The target is a DUF3168 domain-containing protein from Corynebacterium.

Target sequence: MIVPPSAQLVAVQALSQALSPVLVSTKIPTQNRPAEHIVVSRIGSSSPEFGTSMPRFLIEVYGATELATERLAEKVQQVWLELRTHGVNFTTSDFNLQPFEAPDTSHVRYQFTGGLQIIL

Starting nanobody: QVQLQESGGGLVQPGGSLTLSCAASGYGSISLQIGWFRQAPGKENEGVAAINVDNGITTYADSVKGRFTISRDNAKDTVYLRMNSLKPEDTAIYYCASLQFSEESYELIDYWGQGTQVTVSS

Backbone model:
């Protein structure tokens, strides 16, 4: 097993494991895009490791219908707040789960931001 | 570059069984999670089952839980989906997908196979 080299990888691995078989990625898939999937992107510094600071992420939840996507997003936020995996000490969330218009009309989007402290 | 090759699809009667295989190849073929997705005619792609390469934990969509089993042969980089008690609604193209980390772009990139057809009908 290789220890993840960055906070982004730690976050995506942890969410992917908890939400499988829902796809978790760092970009919207360009092929075979599922009806439901999650995109995790880092906001702010691109540094993979912080001594005293906590990297923050945008978590986008995509789905086919408004109600289903809202329910999935609530589950994802709960999973985020309860993450337990190698390299994660604790997480935070801004609790502002919000609908956002997706870039296209095939998916509904909800999003929140959260922080993740890695174990140094 | 990673290449995924599915096999094992076919026509089967309701209640029957099939086992799908997904062979991964290519230099630097390092996967974090490998899974199966399916797309029925006129429907959107959906996740079916996945296995975490690091710890072997498996997960399933509710619609297939108890009927499908995903497993991995680590020595051969091959993932299997054993499908039992097949129903007409399981008719779909089944895709193998691998989620891989790119150190070049700091992204998780999904790679997909070409798909294999499973048809469940009497």
């Amino acid at each position: 097993m290789i220890v993840p080299p960055s906070a982004q990888l730690v976050a995506v691995q942890a969410l992917s494991q908890a939400l499988s078989p829902v796809l978790v990625s760092t970009k919207i898939p360009t092929q075979n895009r599922p009806a439901e999937h999650i995109v995790v992107s880092r906001i702010g510094s691109s540094s993979p490791e912080f001594g005293t600071s906590m990297p923050r992420f945008l978590i986008e939840v995509y789905g086919a219908t408004e109600l289903a996507t809202e329910r999935l997003a609530e589950k994802v936020q709960q999973v985020w707040l309860e993450l337990r995996t190698h390299g994660v000490n604790f997480t935070t969330s801004d609790f502002n789960l919000q609908p956002f218009e997706a870039p296209d009309t095939s998916h509904v989007r909800y999003q929140f931001t959260g922080g993740l402290q890695i174990i140094l | 570059q990673v290449q995924l090759q599915e096999s094992g699809g076919g026509l089967v009667q309701p209640g029957g069984s099939l086992t799908l295989s997904c062979a991964a190849s290519g230099y630097g073929s390092i996967s974090l999670q490998i899974g199966w997705f399916r797309q029925a005619p006129g429907k959107e792609n959906e996740g079916v089952a996945a296995i975490n390469v690091d710890n072997g934990i498996t997960t399933y969509a509710d619609s297939v839980k108890g009927r499908f089993t995903i497993s991995r042969d680590n020595a051969k980089d091959t993932v299997y989906l054993r499908m039992n008690s097949l129903k007409p609604e399981d008719t779909a193209i089944y895709y193998c997908a691998s989620l891989q980390f790119s150190e070049e772009s700091y992204e998780l990139i999904d790679y997909w196979g070409q798909g294999t057809q499973v048809t469940v009908s009497s």

All structures and binding outcomes here are computed predictions, not measurements.

What happens with L to G at position 32 in the binder's CDR1 and I to E at position 57 in CDR2? L32 rests against target Q13, and I57 grazes target Q17.

Result: Predicted binding is essentially unchanged, so the starting design remains the incumbent. G32 loses the contact while E57 hydrogen-bonds to target Q17, and the two effects may cancel.

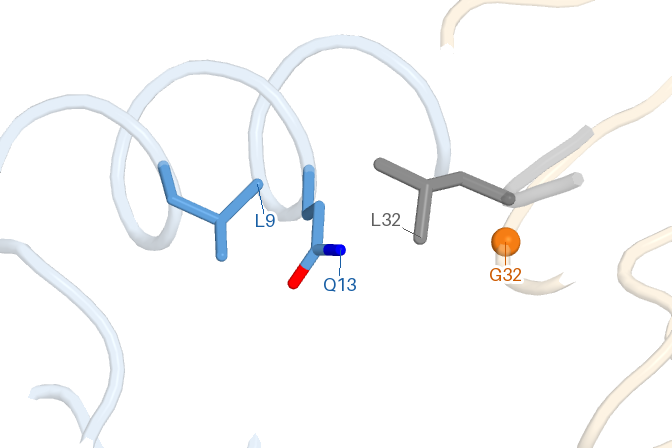
L to G at position 32 beside target L9 and Q13, with the old side chain gray, the new one orange and target residues blue. Dashes in these pictures mark polar contacts in a single prediction; the discussion ignores those that don't recur across predictions.

What about E to D at position 107 and I to L at position 109, both in CDR3? E107 lies against target K27 in a salt bridge, while I109 has no consistent contact.

Result: Predicted binding is greatly improved, and this variant becomes the incumbent. D107 keeps the salt bridge and hydrogen-bonds to target T26, while L109 meets target K27. Binder L108 gains a backbone-to-backbone hydrogen bond with target T26, and binder D110 settles against target L23 and P29. The shorter acid may draw the loop closer, though neither replacement is isolated.

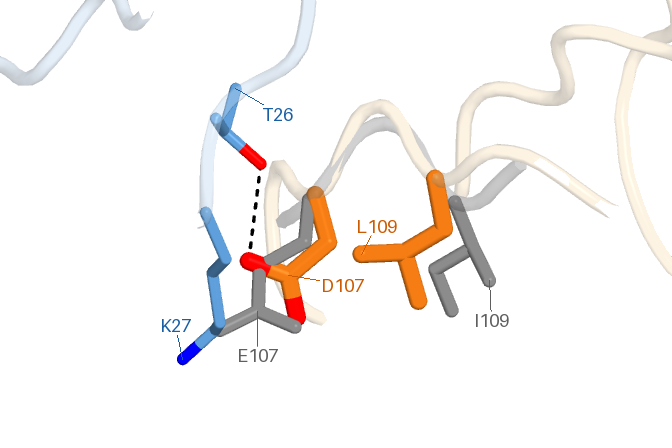
E to D at position 107 and I to L at position 109, with target T26 and K27.

How does D to T at position 107 fare? The aspartate bonds to target T26 and K27.

Result: Predicted binding is sharply reduced, with no reliable placement on the target. Neutral threonine cannot form the salt bridge, a likely cause.

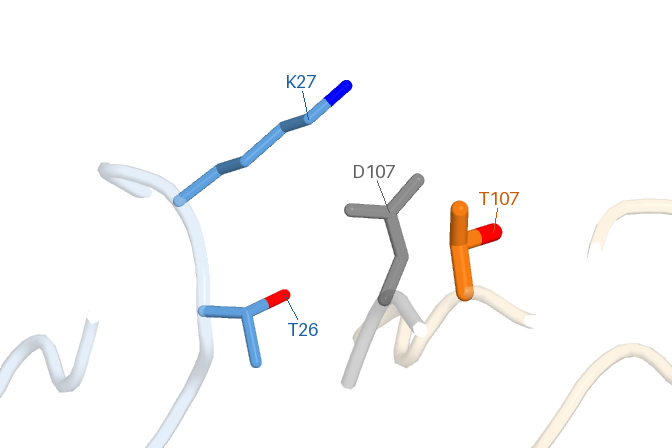
D to T at position 107, with target T26 and K27.

What follows from Q to T at position 33 in CDR1 and F to H at position 101 in CDR3? Q33 brushes target S16, Q17 and S20, and F101 leans on L9 in a target helix.

Result: This pair reduces predicted binding. T33 only grazes target S16, and H101 holds no lasting contact. The more polar ring may suit leucine poorly, but either replacement could contribute.

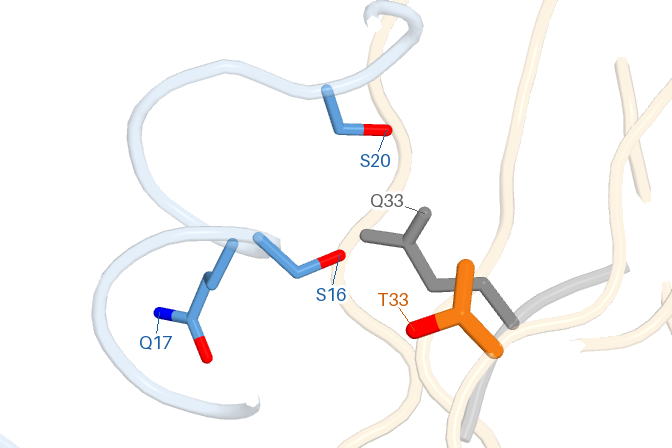
Q to T at position 33, with target S16, Q17 and S20.

What about N to D at position 52 in CDR2 with D to Y at position 107? N52 skims target Q17, while D107 engages target T26 and K27.

Result: Predicted binding is greatly reduced, and the complex has no dependable arrangement. Losing the charge at 107 is a plausible cause, as with threonine.

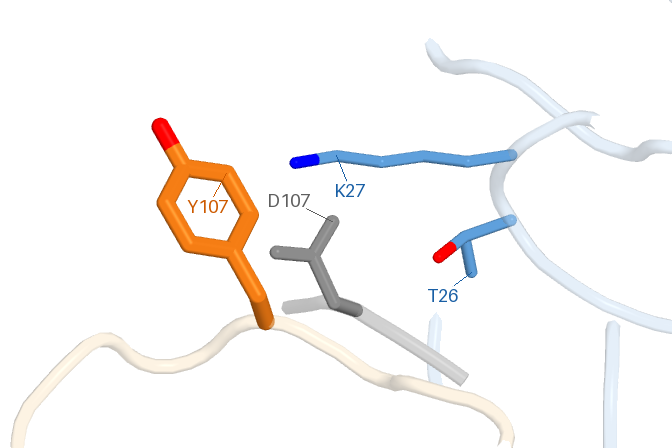
D to Y at position 107, with target T26 and K27.

How do L to N at position 32 and D to E at position 110 in CDR3 compare with the incumbent? L32 touches target Q13, and D110 touches target L23 and P29.

Result: Predicted binding is reduced. N32 still meets target Q13, but E110 keeps only target P29. The lost leucine contact may matter, although the effects are not separated.

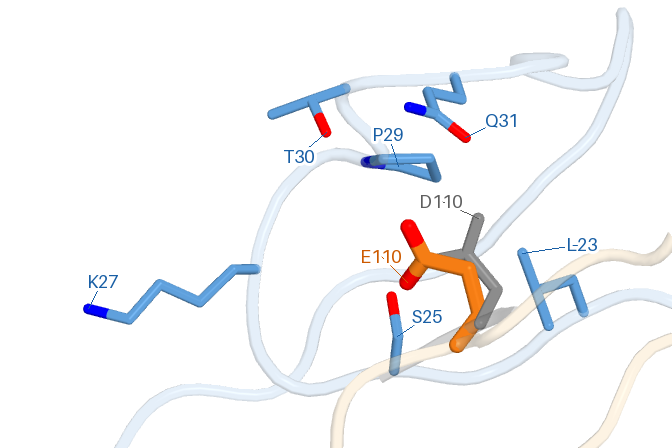
D to E at position 110, with target residues including L23 and P29.

What does F to T at position 101 do? The phenylalanine sits against target L9.

Result: It reduces predicted binding. T101 makes no stable contact, probably because it is too short to replace the ring's hydrophobic packing.

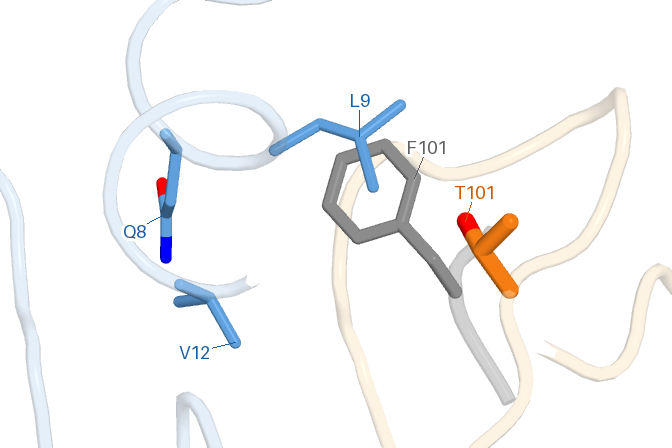
F to T at position 101, with target Q8, L9 and V12.

What does D to Y at position 107 do alone? D107 has its hydrogen bond to target T26 and salt bridge to target K27.

Result: Predicted binding is severely reduced, with no convincing bound position, even without the replacement at 52. Both small and large neutral residues fare badly here, suggesting that charge matters.

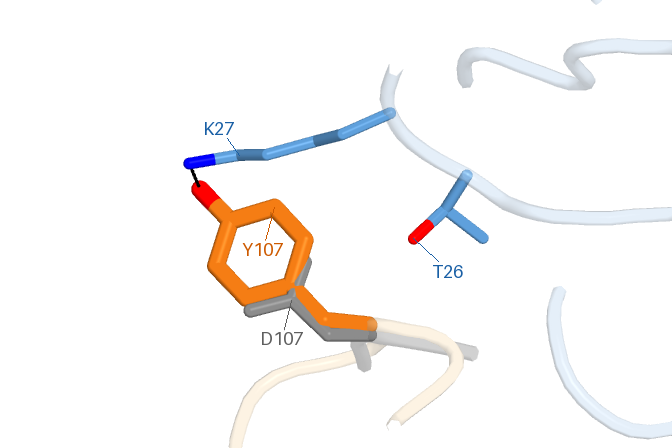
D to Y at position 107, beside target T26 and K27.

What happens with L to Q at position 32 and T to Y at position 59 in CDR2? L32 contacts target Q13, while T59 touches and hydrogen-bonds to target S20.

Result: A large reduction in predicted binding follows, and the binder's placement is uncertain. Tyrosine may be too bulky beside target S20, but position 32 could share the blame.

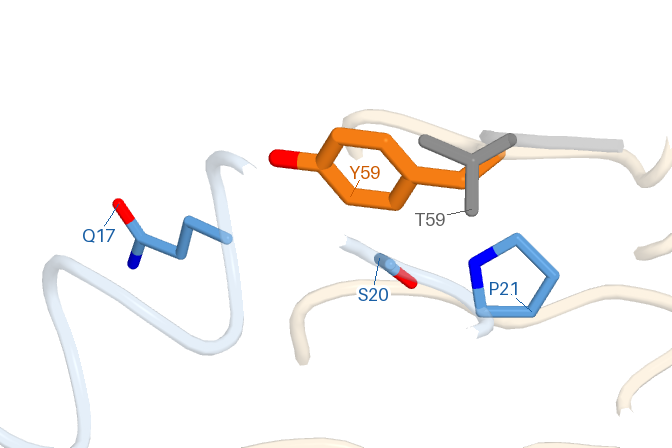
T to Y at position 59, with target Q17, S20 and P21.

How does D to P at position 110 fare? The aspartate lies against target L23 and P29.

Result: Predicted binding is greatly improved, and P110 joins the incumbent. Proline touches the same two residues, so the partners alone do not explain the gain. It probably suits their nonpolar surface better than a charge does, and may stiffen CDR3.

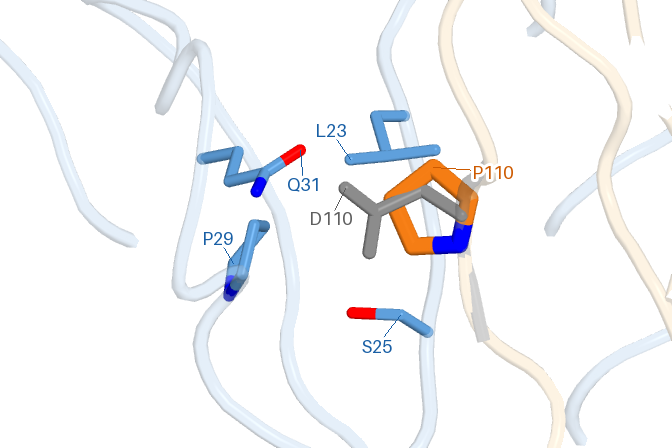
D to P at position 110, with target L23, S25, P29 and Q31.

What about N to T at position 55 in CDR2 and L to I at position 99 in CDR3? N55 grazes target Q17, and L99 brushes target S16, L23 and V24.

Result: With predicted binding about the same, the incumbent stays. T55 still only grazes target Q17, while I99 sits more firmly on target L23 without evident benefit.

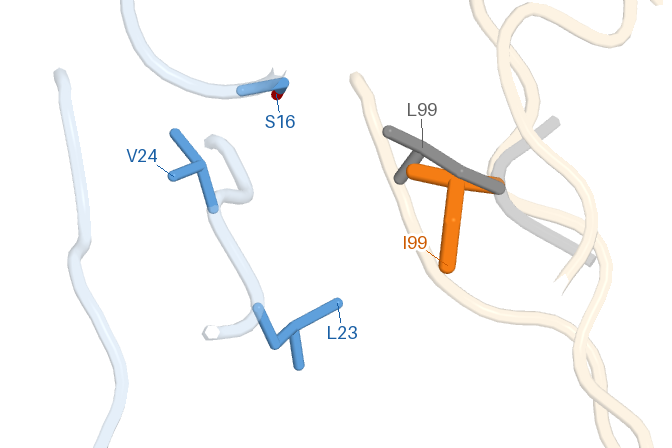
L to I at position 99, with target S16, L23 and V24.

What follows from L to R at position 108 and P to M at position 110? L108 touches target V12 and hydrogen-bonds through its backbone to target T26, while P110 covers target L23 and P29.

Result: Predicted binding is strongly reduced, and no trustworthy complex emerges. A long, charged arginine beside valine, the loss of proline's rigidity, or both may unsettle CDR3.

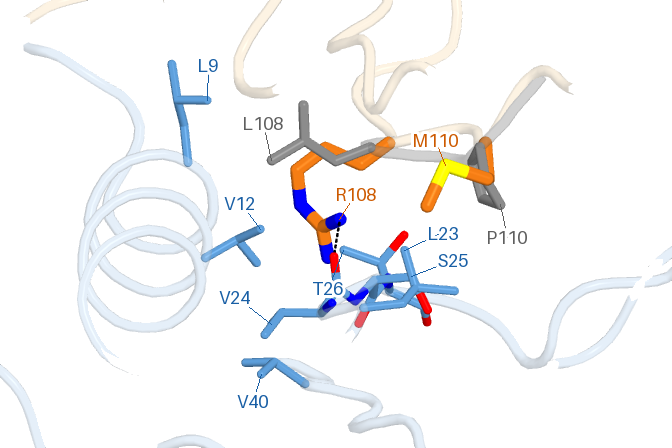
L to R at position 108 and P to M at position 110, with target residues including V12, L23 and T26.

How do A to L at position 50 in CDR2 and F to A at position 101 fare? A50 lightly touches target S20 and P21, and F101 rests on target L9.

Result: The variant shows reduced predicted binding. L50 presses on target P21 and binder L108 on target T26, but A101 loses its contact and binder D107 loses its hydrogen bond to target T26. Removing the ring likely contributes, as with threonine at 101.

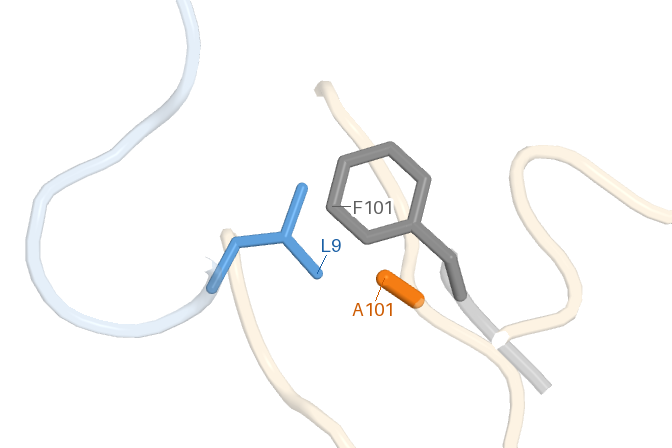
F to A at position 101, with target L9.

What happens with S to G at position 29 in CDR1 and L to A at position 108? S29 has no regular partner, while L108 meets target V12 and bonds through its backbone to target T26.

Result: Predicted binding is improved, and both replacements enter the incumbent. A108 keeps those contacts, G29 stays unengaged, and binder N52 loses a hydrogen bond to target Q17. The contacts do not explain the gain, though they suggest that leucine's bulk is unnecessary.

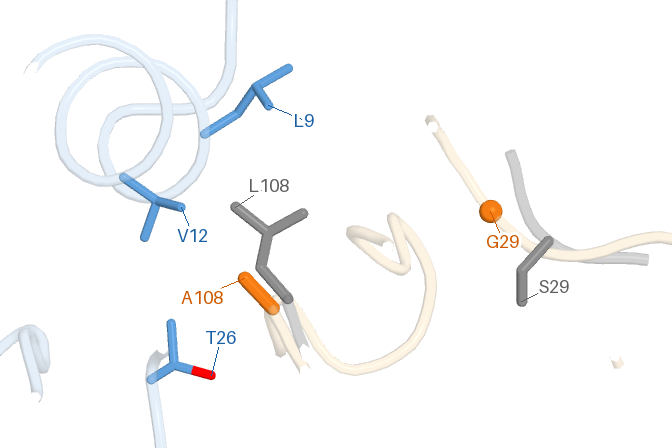
L to A at position 108 and S to G at position 29, with target L9, V12 and T26.

What about A to K at position 50 and P to R at position 110? A50 now rests on target P21, and P110 on target L23 and P29.

Result: Predicted binding is greatly reduced, leaving no reliable docking arrangement. Both replacements bring long, positive side chains to nonpolar spots, and either may be responsible.

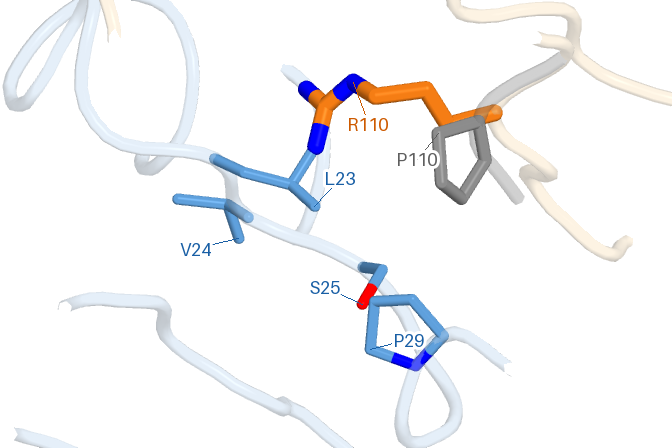
P to R at position 110, laid onto the incumbent's pose, with target L23, V24, S25 and P29.

How do I to W at position 30 in CDR1 and N to S at position 52 fare? I30 skims target L9, and N52 lies against target Q17.

Result: Predicted binding is roughly unchanged, and the incumbent stands. W30 rests on target L9, and S52 on target Q17. Binder D54, N55 and the Y106 backbone gain hydrogen bonds to target H86, Q17 and Q8, respectively, so extra contacts need not improve a prediction.

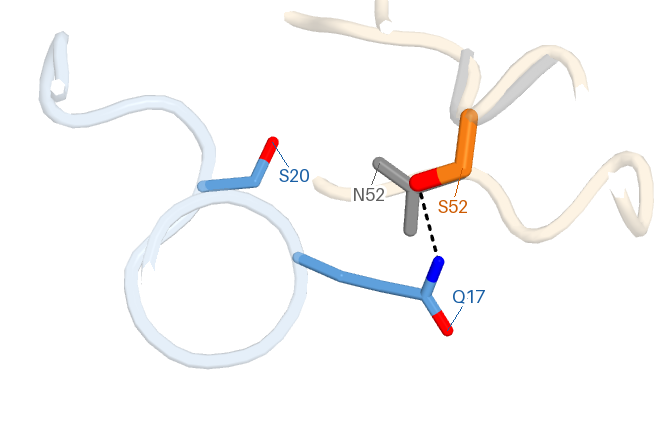
N to S at position 52, with target Q17 and S20.

The best design carries G29, D107, A108, L109 and P110. Its modelled interface is confident, and its predicted binding is greatly improved over the start.

Final sequence: QVQLQESGGGLVQPGGSLTLSCAASGYGGISLQIGWFRQAPGKENEGVAAINVDNGITTYADSVKGRFTISRDNAKDTVYLRMNSLKPEDTAIYYCASLQFSEESYDALPYWGQGTQVTVSS

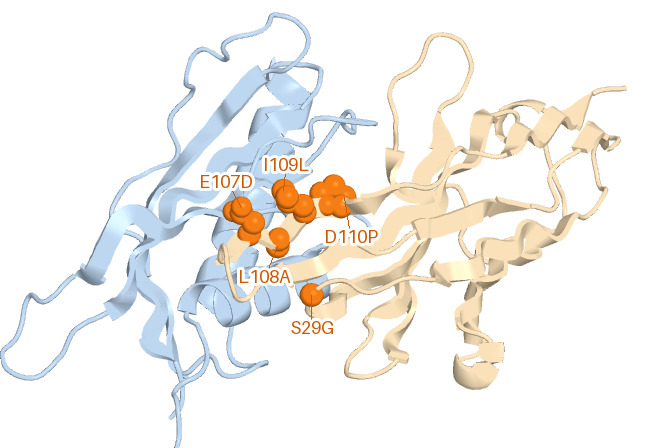
The whole final complex, with the target pale blue, the binder pale orange and side chains that differ from the start as orange spheres.

The predictions favor a CDR3 with a short acid at 107 for target T26 and K27, proline at 110 for target L23 and P29, and phenylalanine at 101 for target L9. At 108, alanine suffices to touch target V12 while the backbone bonds to target T26. Around this core, the favored design keeps binder Q33 and T59 hydrogen-bonded to target S16 and S20, and a small A50 against target P21. Framework F37, N45 and W112 also contact target loops, though no variant tests them.

The predictions disfavor neutral replacements at 107 and smaller or more polar ones at 101. With less certainty, because the evidence comes from paired replacements, they also argue against long positive side chains at 50, 108 and 110 and a bulky ring at 59.